# Shaping a minibinder against B1L550

The binder covers a helix on the target, UniProt entry B1L550, along with the loop that follows it and neighbouring stretches of strand and loop. This surface mixes hydrophobic side chains, charged ones and exposed backbone, and the 116-residue minibinder meets it mainly with a four-stranded sheet.

Target sequence: MRLPEELLERARDIHSEAPSHRIKLDRVGSFGLKVPVEFKGFLLLAEADVWVSLPEGRRGVDLSRQVEAIYELSNPPKDPFSLCREAAISLLEKLNYADSSGVSIRFDAPLQDGESLKYYGVEISSIASDEIINKIRVEILGMTACPCTAELIRAYKSSEIAATHTQRSLGILEVSTKAEHPDPDKLASIIERAMSSPLRTYTKRPDEGGLVIRSLSNARLAEDVVREMIHLFLEEFGHLPEDTHILAAVRSMESVHMHDIYAERSFSLDEIRKEISSH

Starting binder: STIQVKFIVWGKEVWIYIYFDGVPEEVKEKVLEKLLEEIRKIAEELGVTIEYTIKVENGEIRVEIYVKGDDPEKLLEAIARIIELAAELAKKLGDPERAKELKERAKEYIERLKKE

Backbone model:
Amino acid sequence: MRLPEELLERARDIHSEAPSHRIKLDRVGSFGLKVPVEFKGFLLLAEADVWVSLPEGRRGVDLSRQVEAIYELSNPPKDPFSLCREAAISLLEKLNYADSSGVSIRFDAPLQDGESLKYYGVEISSIASDEIINKIRVEILGMTACPCTAELIRAYKSSEIAATHTQRSLGILEVSTKAEHPDPDKLASIIERAMSSPLRTYTKRPDEGGLVIRSLSNARLAEDVVREMIHLFLEEFGHLPEDTHILAAVRSMESVHMHDIYAERSFSLDEIRKEISSH
Amino acid sequence: STIQVKFIVWGKEVWIYIYFDGVPEEVKEKVLEKLLEEIRKIAEELGVTIEYTIKVENGEIRVEIYVKGDDPEKLLEAIARIIELAAELAKKLGDPERAKELKERAKEYIERLKKE
Repeated sequence: MRLPEELLERARDIHSEAPSHRIKLDRVGSFGLKVPVEFKGFLLLAEADVWVSLPEGRRGVDLSRQVEAIYELSNPPKDPFSLCREAAISLLEKLNYADSSGVSIRFDAPLQDGESLKYYGVEISSIASDEIINKIRVEILGMTACPCTAELIRAYKSSEIAATHTQRSLGILEVSTKAEHPDPDKLASIIERAMSSPLRTYTKRPDEGGLVIRSLSNARLAEDVVREMIHLFLEEFGHLPEDTHILAAVRSMESVHMHDIYAERSFSLDEIRKEISSH
Repeated sequence: STIQVKFIVWGKEVWIYIYFDGVPEEVKEKVLEKLLEEIRKIAEELGVTIEYTIKVENGEIRVEIYVKGDDPEKLLEAIARIIELAAELAKKLGDPERAKELKERAKEYIERLKKE
């Protein structure tokens, strides 16, 4: 049933009224939207959130305009970074009462792994006001090997046995910047290179042995994985604006414990450079 | 309010959105003609590319202005002049408080430019 359109002239516009409690809201949005994206030749299904700020004098947000802003730009599918930025701009235009807008897009990114593919997590966002702030979070699993147990076993059977526990570890890099989003593949590579060894989709026994030997030869504490991630990040992305903010973290599912180990560092490029140069 | 102005700067591109609400029907065309005439003058004087789109939704007039140029100082000057133009229009539309707010925004933006 379609109602007569002339009723729009007689009904109260609830959204444009002042609220009973004049309190501004930072994020009012539509979350969990399904959108197609094209990433490096792949057509992927992504999940998006869209939002705007709401001033203290306006009761509600025009939610259909939010959804319209991103869906108009998602057909035909295009690269998720352009979609993210353009949708944030469109949101800010369409919702005249908003001082800021935001879009986030989440997808699993394919990465070549020998003859196969593996996947890592990507979440990007763009926050628009009089400027645009871009954020990217990359999560990828790697293998870590404990250096403490390796040293203890070496001391017990000097050079006869090389052994330690290994486990999967989740590496995380999150970057917030006024520049373009860093390439997610480069962020994933930094995380993997900081680990003791990358993980594979599958291996045959000779390759699996090599993977384990590689991890033992590159045993690292979770803390040192985080430090190596930061070192490699600065080497690759030290050119970003000085107020760029980074979070580097590892969550290690330690194979000999009932619990995980976690290490994290947040910093701006300005902060970390001052810290390093003071030594 | 009678006029709202937003802008977004990204690299060598600027988006400016001007929203008119409560403009009497008899002056709508004249206000738009004046706005577009002055925008064209700004583009010519500053040597920047300007494209625009006008939409009308539920009695609200929306002007979307896209500005592109290689000289950052000219892009920022274009923003300031368009905001000042919006202030002049707000005054002519009988909204002196909005005109004052827009003039102060333009002045603060110009001062920020001089410090940077």

All structures and binding effects described here are computed predictions, not measurements. Each mutant is compared with the baseline, the best design so far.

## K6→V

Binder K6, on strand 1, hydrogen-bonds to the backbone of target L92, L95, N96 and A98. What would you expect if valine took its place?

Expect far weaker predicted binding, so K6 stays. The mutant has no reliable modelled placement on the target. Valine is short and has no side-chain hydrogen-bond donor, so the replacement probably removes an anchor.

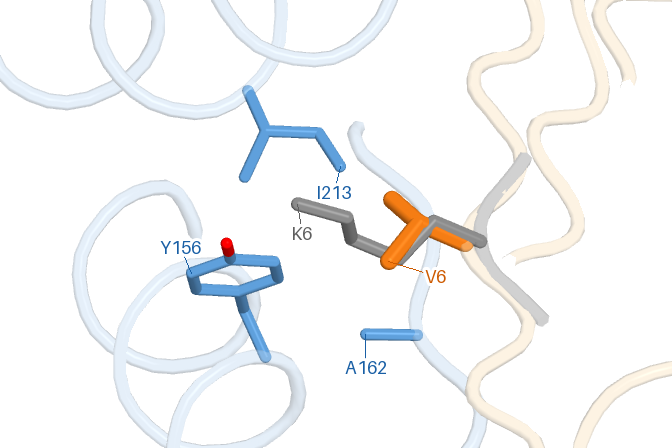
K6→V near target Y156, A162 and I213, with the old binder overlaid on the new pose, the old side chain gray, the new one orange and target residues blue. In every panel, a dashed line is a polar contact in that particular model; the text counts only contacts that most of the models share.

## Y17→K

Binder Y17, on strand 2, rests against target E93. Can you order Y17→K without worrying about losing binding?

No, predicted binding drops steeply, and the baseline stands. The binder finds no convincing position. Although lysine could in principle pair with glutamate, this site seems to need the broad packing face of a ring.

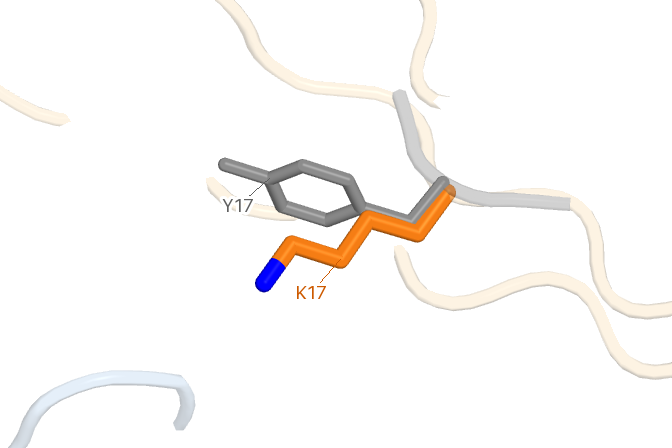
Y17→K, with the old binder overlaid on the new pose and no target residue near enough to draw.

## Y17→F

Phenylalanine keeps the ring that meets target E93 and omits the hydroxyl. Should Y17→F go into an affinity-maturation round?

Yes, it greatly boosts predicted binding and becomes the baseline. F17 still lies against E93. Elsewhere, binder I8 reaches target E131, and binder W10 trades contact with target A179 for a hydrogen bond to the K178 backbone. The hydroxyl may have been costly to bury without a partner.

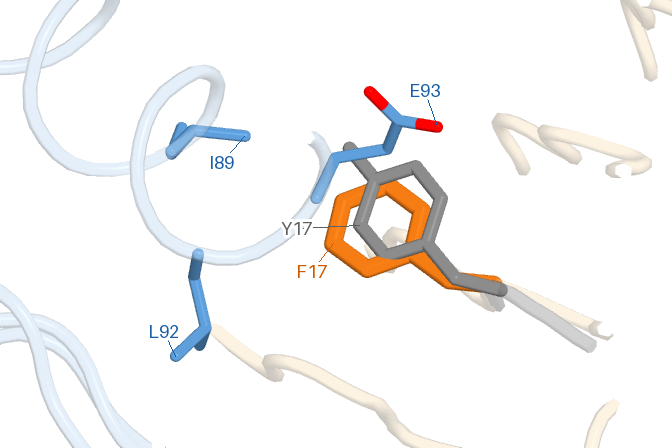
Y17→F beside target I89, L92 and E93.

## F7→L

Binder F7, on strand 1, leans on D130 in a target loop. What would you expect from leucine here?

Expect roughly unchanged binding in the model, so F7 remains. L7 only grazes target S129 and D130, which suggests that the ring's contact contributes little.

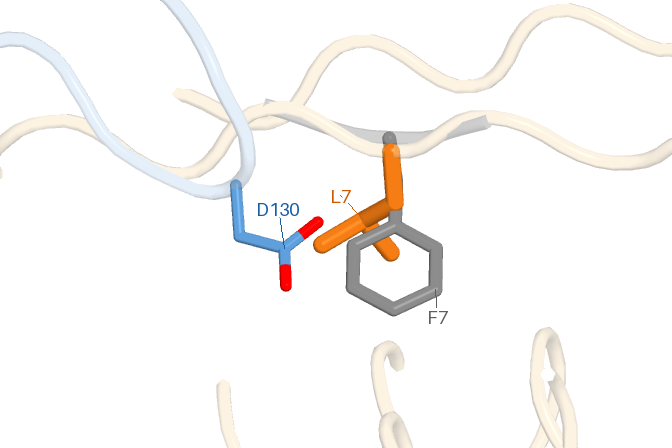
F7→L beside target D130.

## W10→F

Binder W10, on strand 1, nestles among target R85, I132 and E180 and hydrogen-bonds to the K178 backbone. Can you order the smaller phenylalanine without sacrificing binding?

Yes, binding is predicted to hold steady, though the baseline keeps W10. F10 loses the hydrogen bond but retains the three packing partners and adds target A179. Aromatic packing seems to matter more here than that bond.

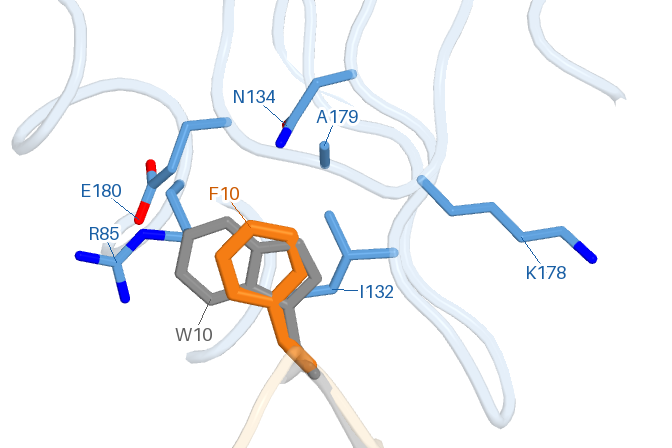
W10→F among target R85, I132, N134, K178, A179 and E180.

## F7→A

Alanine trims binder F7, which touches target D130, to a methyl group. Does this replacement belong in a maturation round?

No, it undermines predicted binding and is set aside. A7 scarcely reaches target S129 and D130, but that is also true of leucine, so those contacts do not explain the drop. Alanine's low preference for strands may loosen the segment carrying binder K6 and I8.

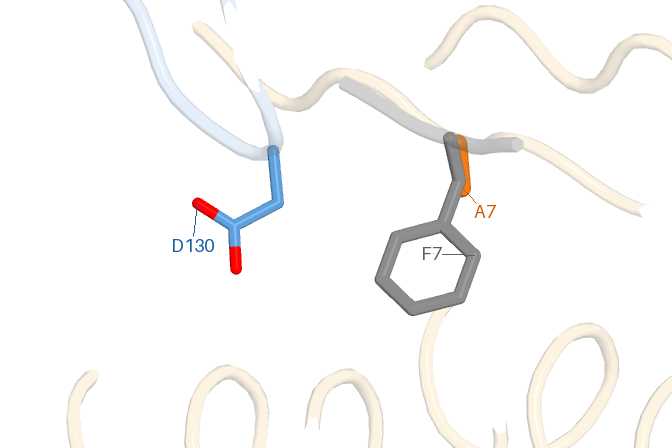
F7→A beside target D130.

## F7→V

Valine puts a small, branched side chain where binder F7 meets target D130. How would you expect this mutant to fare?

Expect slightly stronger predicted binding, and V7 is carried forward. It only brushes target S129 and D130, while binder F17 gains contact with target I89. Valine favors strands, so it may help by steadying the sheet.

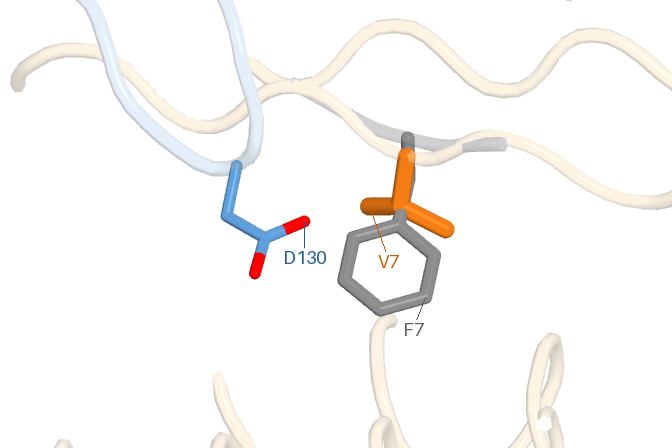
F7→V beside target D130.

## V7→H

Binder V7 makes only glancing contact with target S129 and D130. Can you safely order histidine instead?

Yes, modelled binding stays about level, and V7 is retained. H7 touches the same pair just as lightly, consistent with a position that does little direct work at the interface.

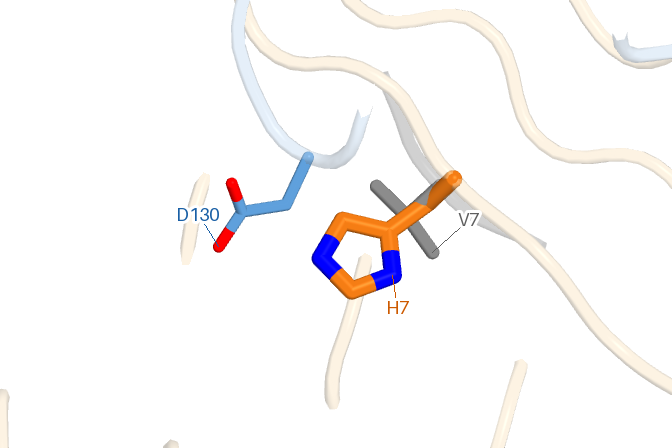
V7→H beside target D130.

## E64→Q

Binder E64, on strand 4, lies near target E93 in the starting design but has no consistent partner in the baseline. Should its neutral counterpart, glutamine, go into a maturation round?

Probably not: the prediction leans toward weaker binding, so E64 stays. Q64 finds no lasting partner either, and the contacts offer no explanation.

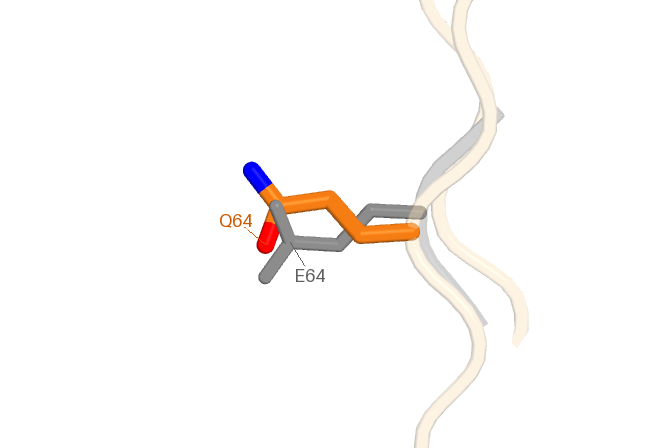
E64→Q, with no target residue near enough to draw.

## E64→H

What would you expect if histidine replaced the same unpartnered binder E64?

Expect about the same computed binding, leaving the baseline unchanged. H64 also makes no persistent contact. Elsewhere, binder R105 shifts its salt bridge from target D130 to E131, apparently an even trade.

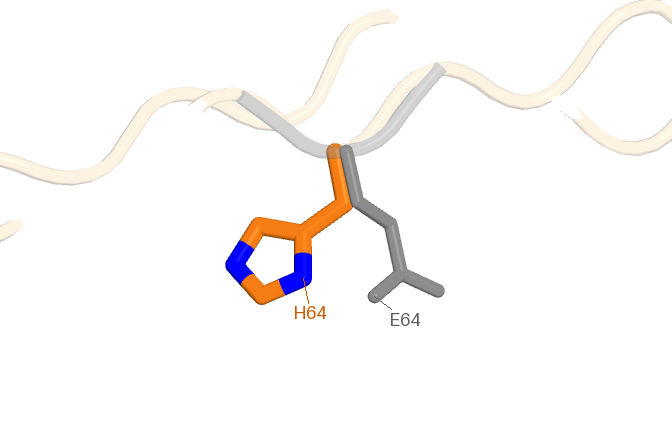
E64→H, with no target residue within drawing range.

## E64→R

Arginine is longer than binder E64, which has no regular hold on the target, and carries the opposite charge. Can you order E64→R without fear of losing binding?

Yes, binding is predicted to improve, and this mutant becomes the baseline. R64 lies against target E93 and forms a salt bridge with it. Binder Y19 also gains packing against E93 and a hydrogen bond to the target L92 backbone. Since glutamine and histidine bring no gain, the benefit probably comes from reaching E93 with a positive charge, beyond simply removing a negative one.

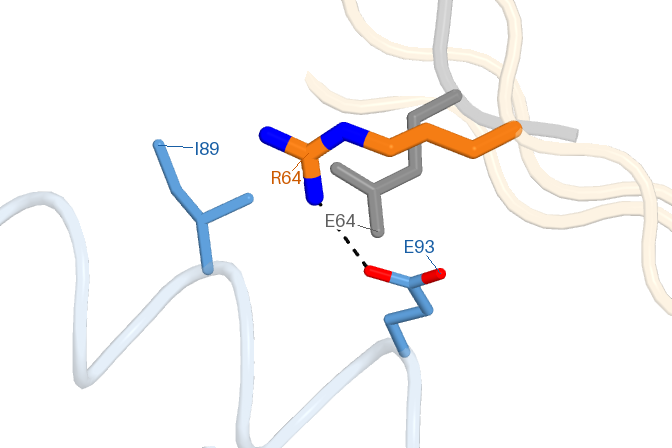
E64→R beside target I89 and E93, with the old binder overlaid on the new pose.

## R64→N

Binder R64 now pairs with target E93. Should the shorter, neutral asparagine go into a maturation round?

No, it slightly weakens predicted binding, so R64 stays. N64 still touches E93 and hydrogen-bonds to it, while binder K55 picks up a salt bridge to that glutamate. These contacts may cushion the loss of arginine.

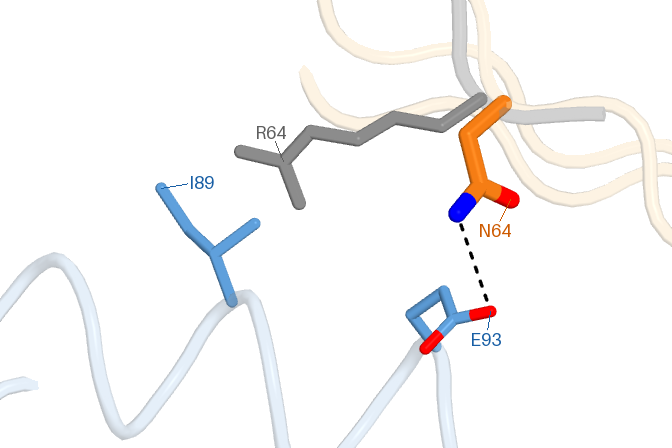
R64→N beside target I89 and E93.

## K6→S

Binder K6 still bonds to the backbone of target L92, L95, N96 and A98. What would you expect from serine, a small polar replacement?

Expect much weaker binding in the model, so K6 is kept. S6 makes no sustained contact with the target. Together with the valine mutant, this suggests that the site needs lysine's reach and its ammonium group, which can engage several backbone carbonyls at the end of a helix.

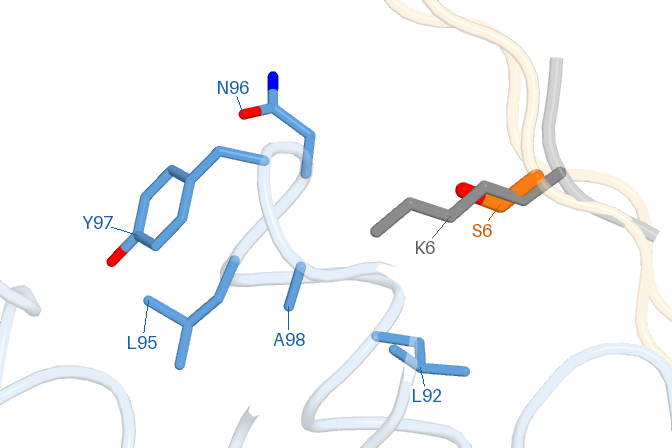
K6→S near target L92, L95, N96, Y97 and A98.

## E60→S

Binder E60, on strand 4, hydrogen-bonds to target N96. Can you order serine here without giving up binding?

Yes, predicted binding holds steady, although the baseline keeps E60. S60 has no regular target partner, so the bond to N96 appears dispensable, perhaps because water can take its place.

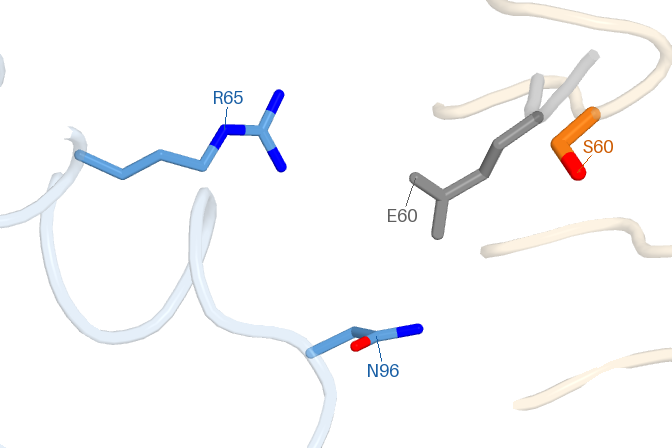
E60→S near target R65 and N96.

## The design with Y17→F, F7→V and E64→R

The best design overall carries these three replacements and is predicted to bind far better than the start, with a confidently modelled interface.

Final binder: STIQVKVIVWGKEVWIFIYFDGVPEEVKEKVLEKLLEEIRKIAEELGVTIEYTIKVENGEIRVRIYVKGDDPEKLLEAIARIIELAAELAKKLGDPERAKELKERAKEYIERLKKE

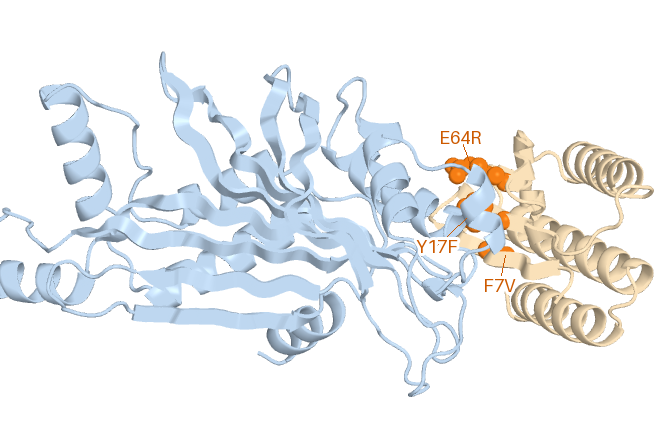
The whole final complex, with the target pale blue, the binder pale orange and the side chains that differ from the start as orange spheres.

## What this target wants from a binder

The predictions favor lysine at binder position 6, reaching the target backbone at L92, L95, N96 and A98. Along the target helix, they favor phenylalanine at binder position 17 against I89 and E93, and arginine at binder position 64 to pair with E93.

Binder position 10 accepts either tryptophan or phenylalanine against target R85, I132 and E180. Position 7 tolerates several side chains, with valine slightly ahead of phenylalanine, and position 60 takes glutamate or serine. Binder I8, W15, Y19 and R62 also contact the target, and V9 pairs backbone to backbone with target D130, but no mutant tests their importance.

Above all, the predictions argue against valine or serine at binder position 6 and lysine at 17, where even tyrosine falls well short of phenylalanine. They also disfavor alanine at 7 and giving up the arginine at 64.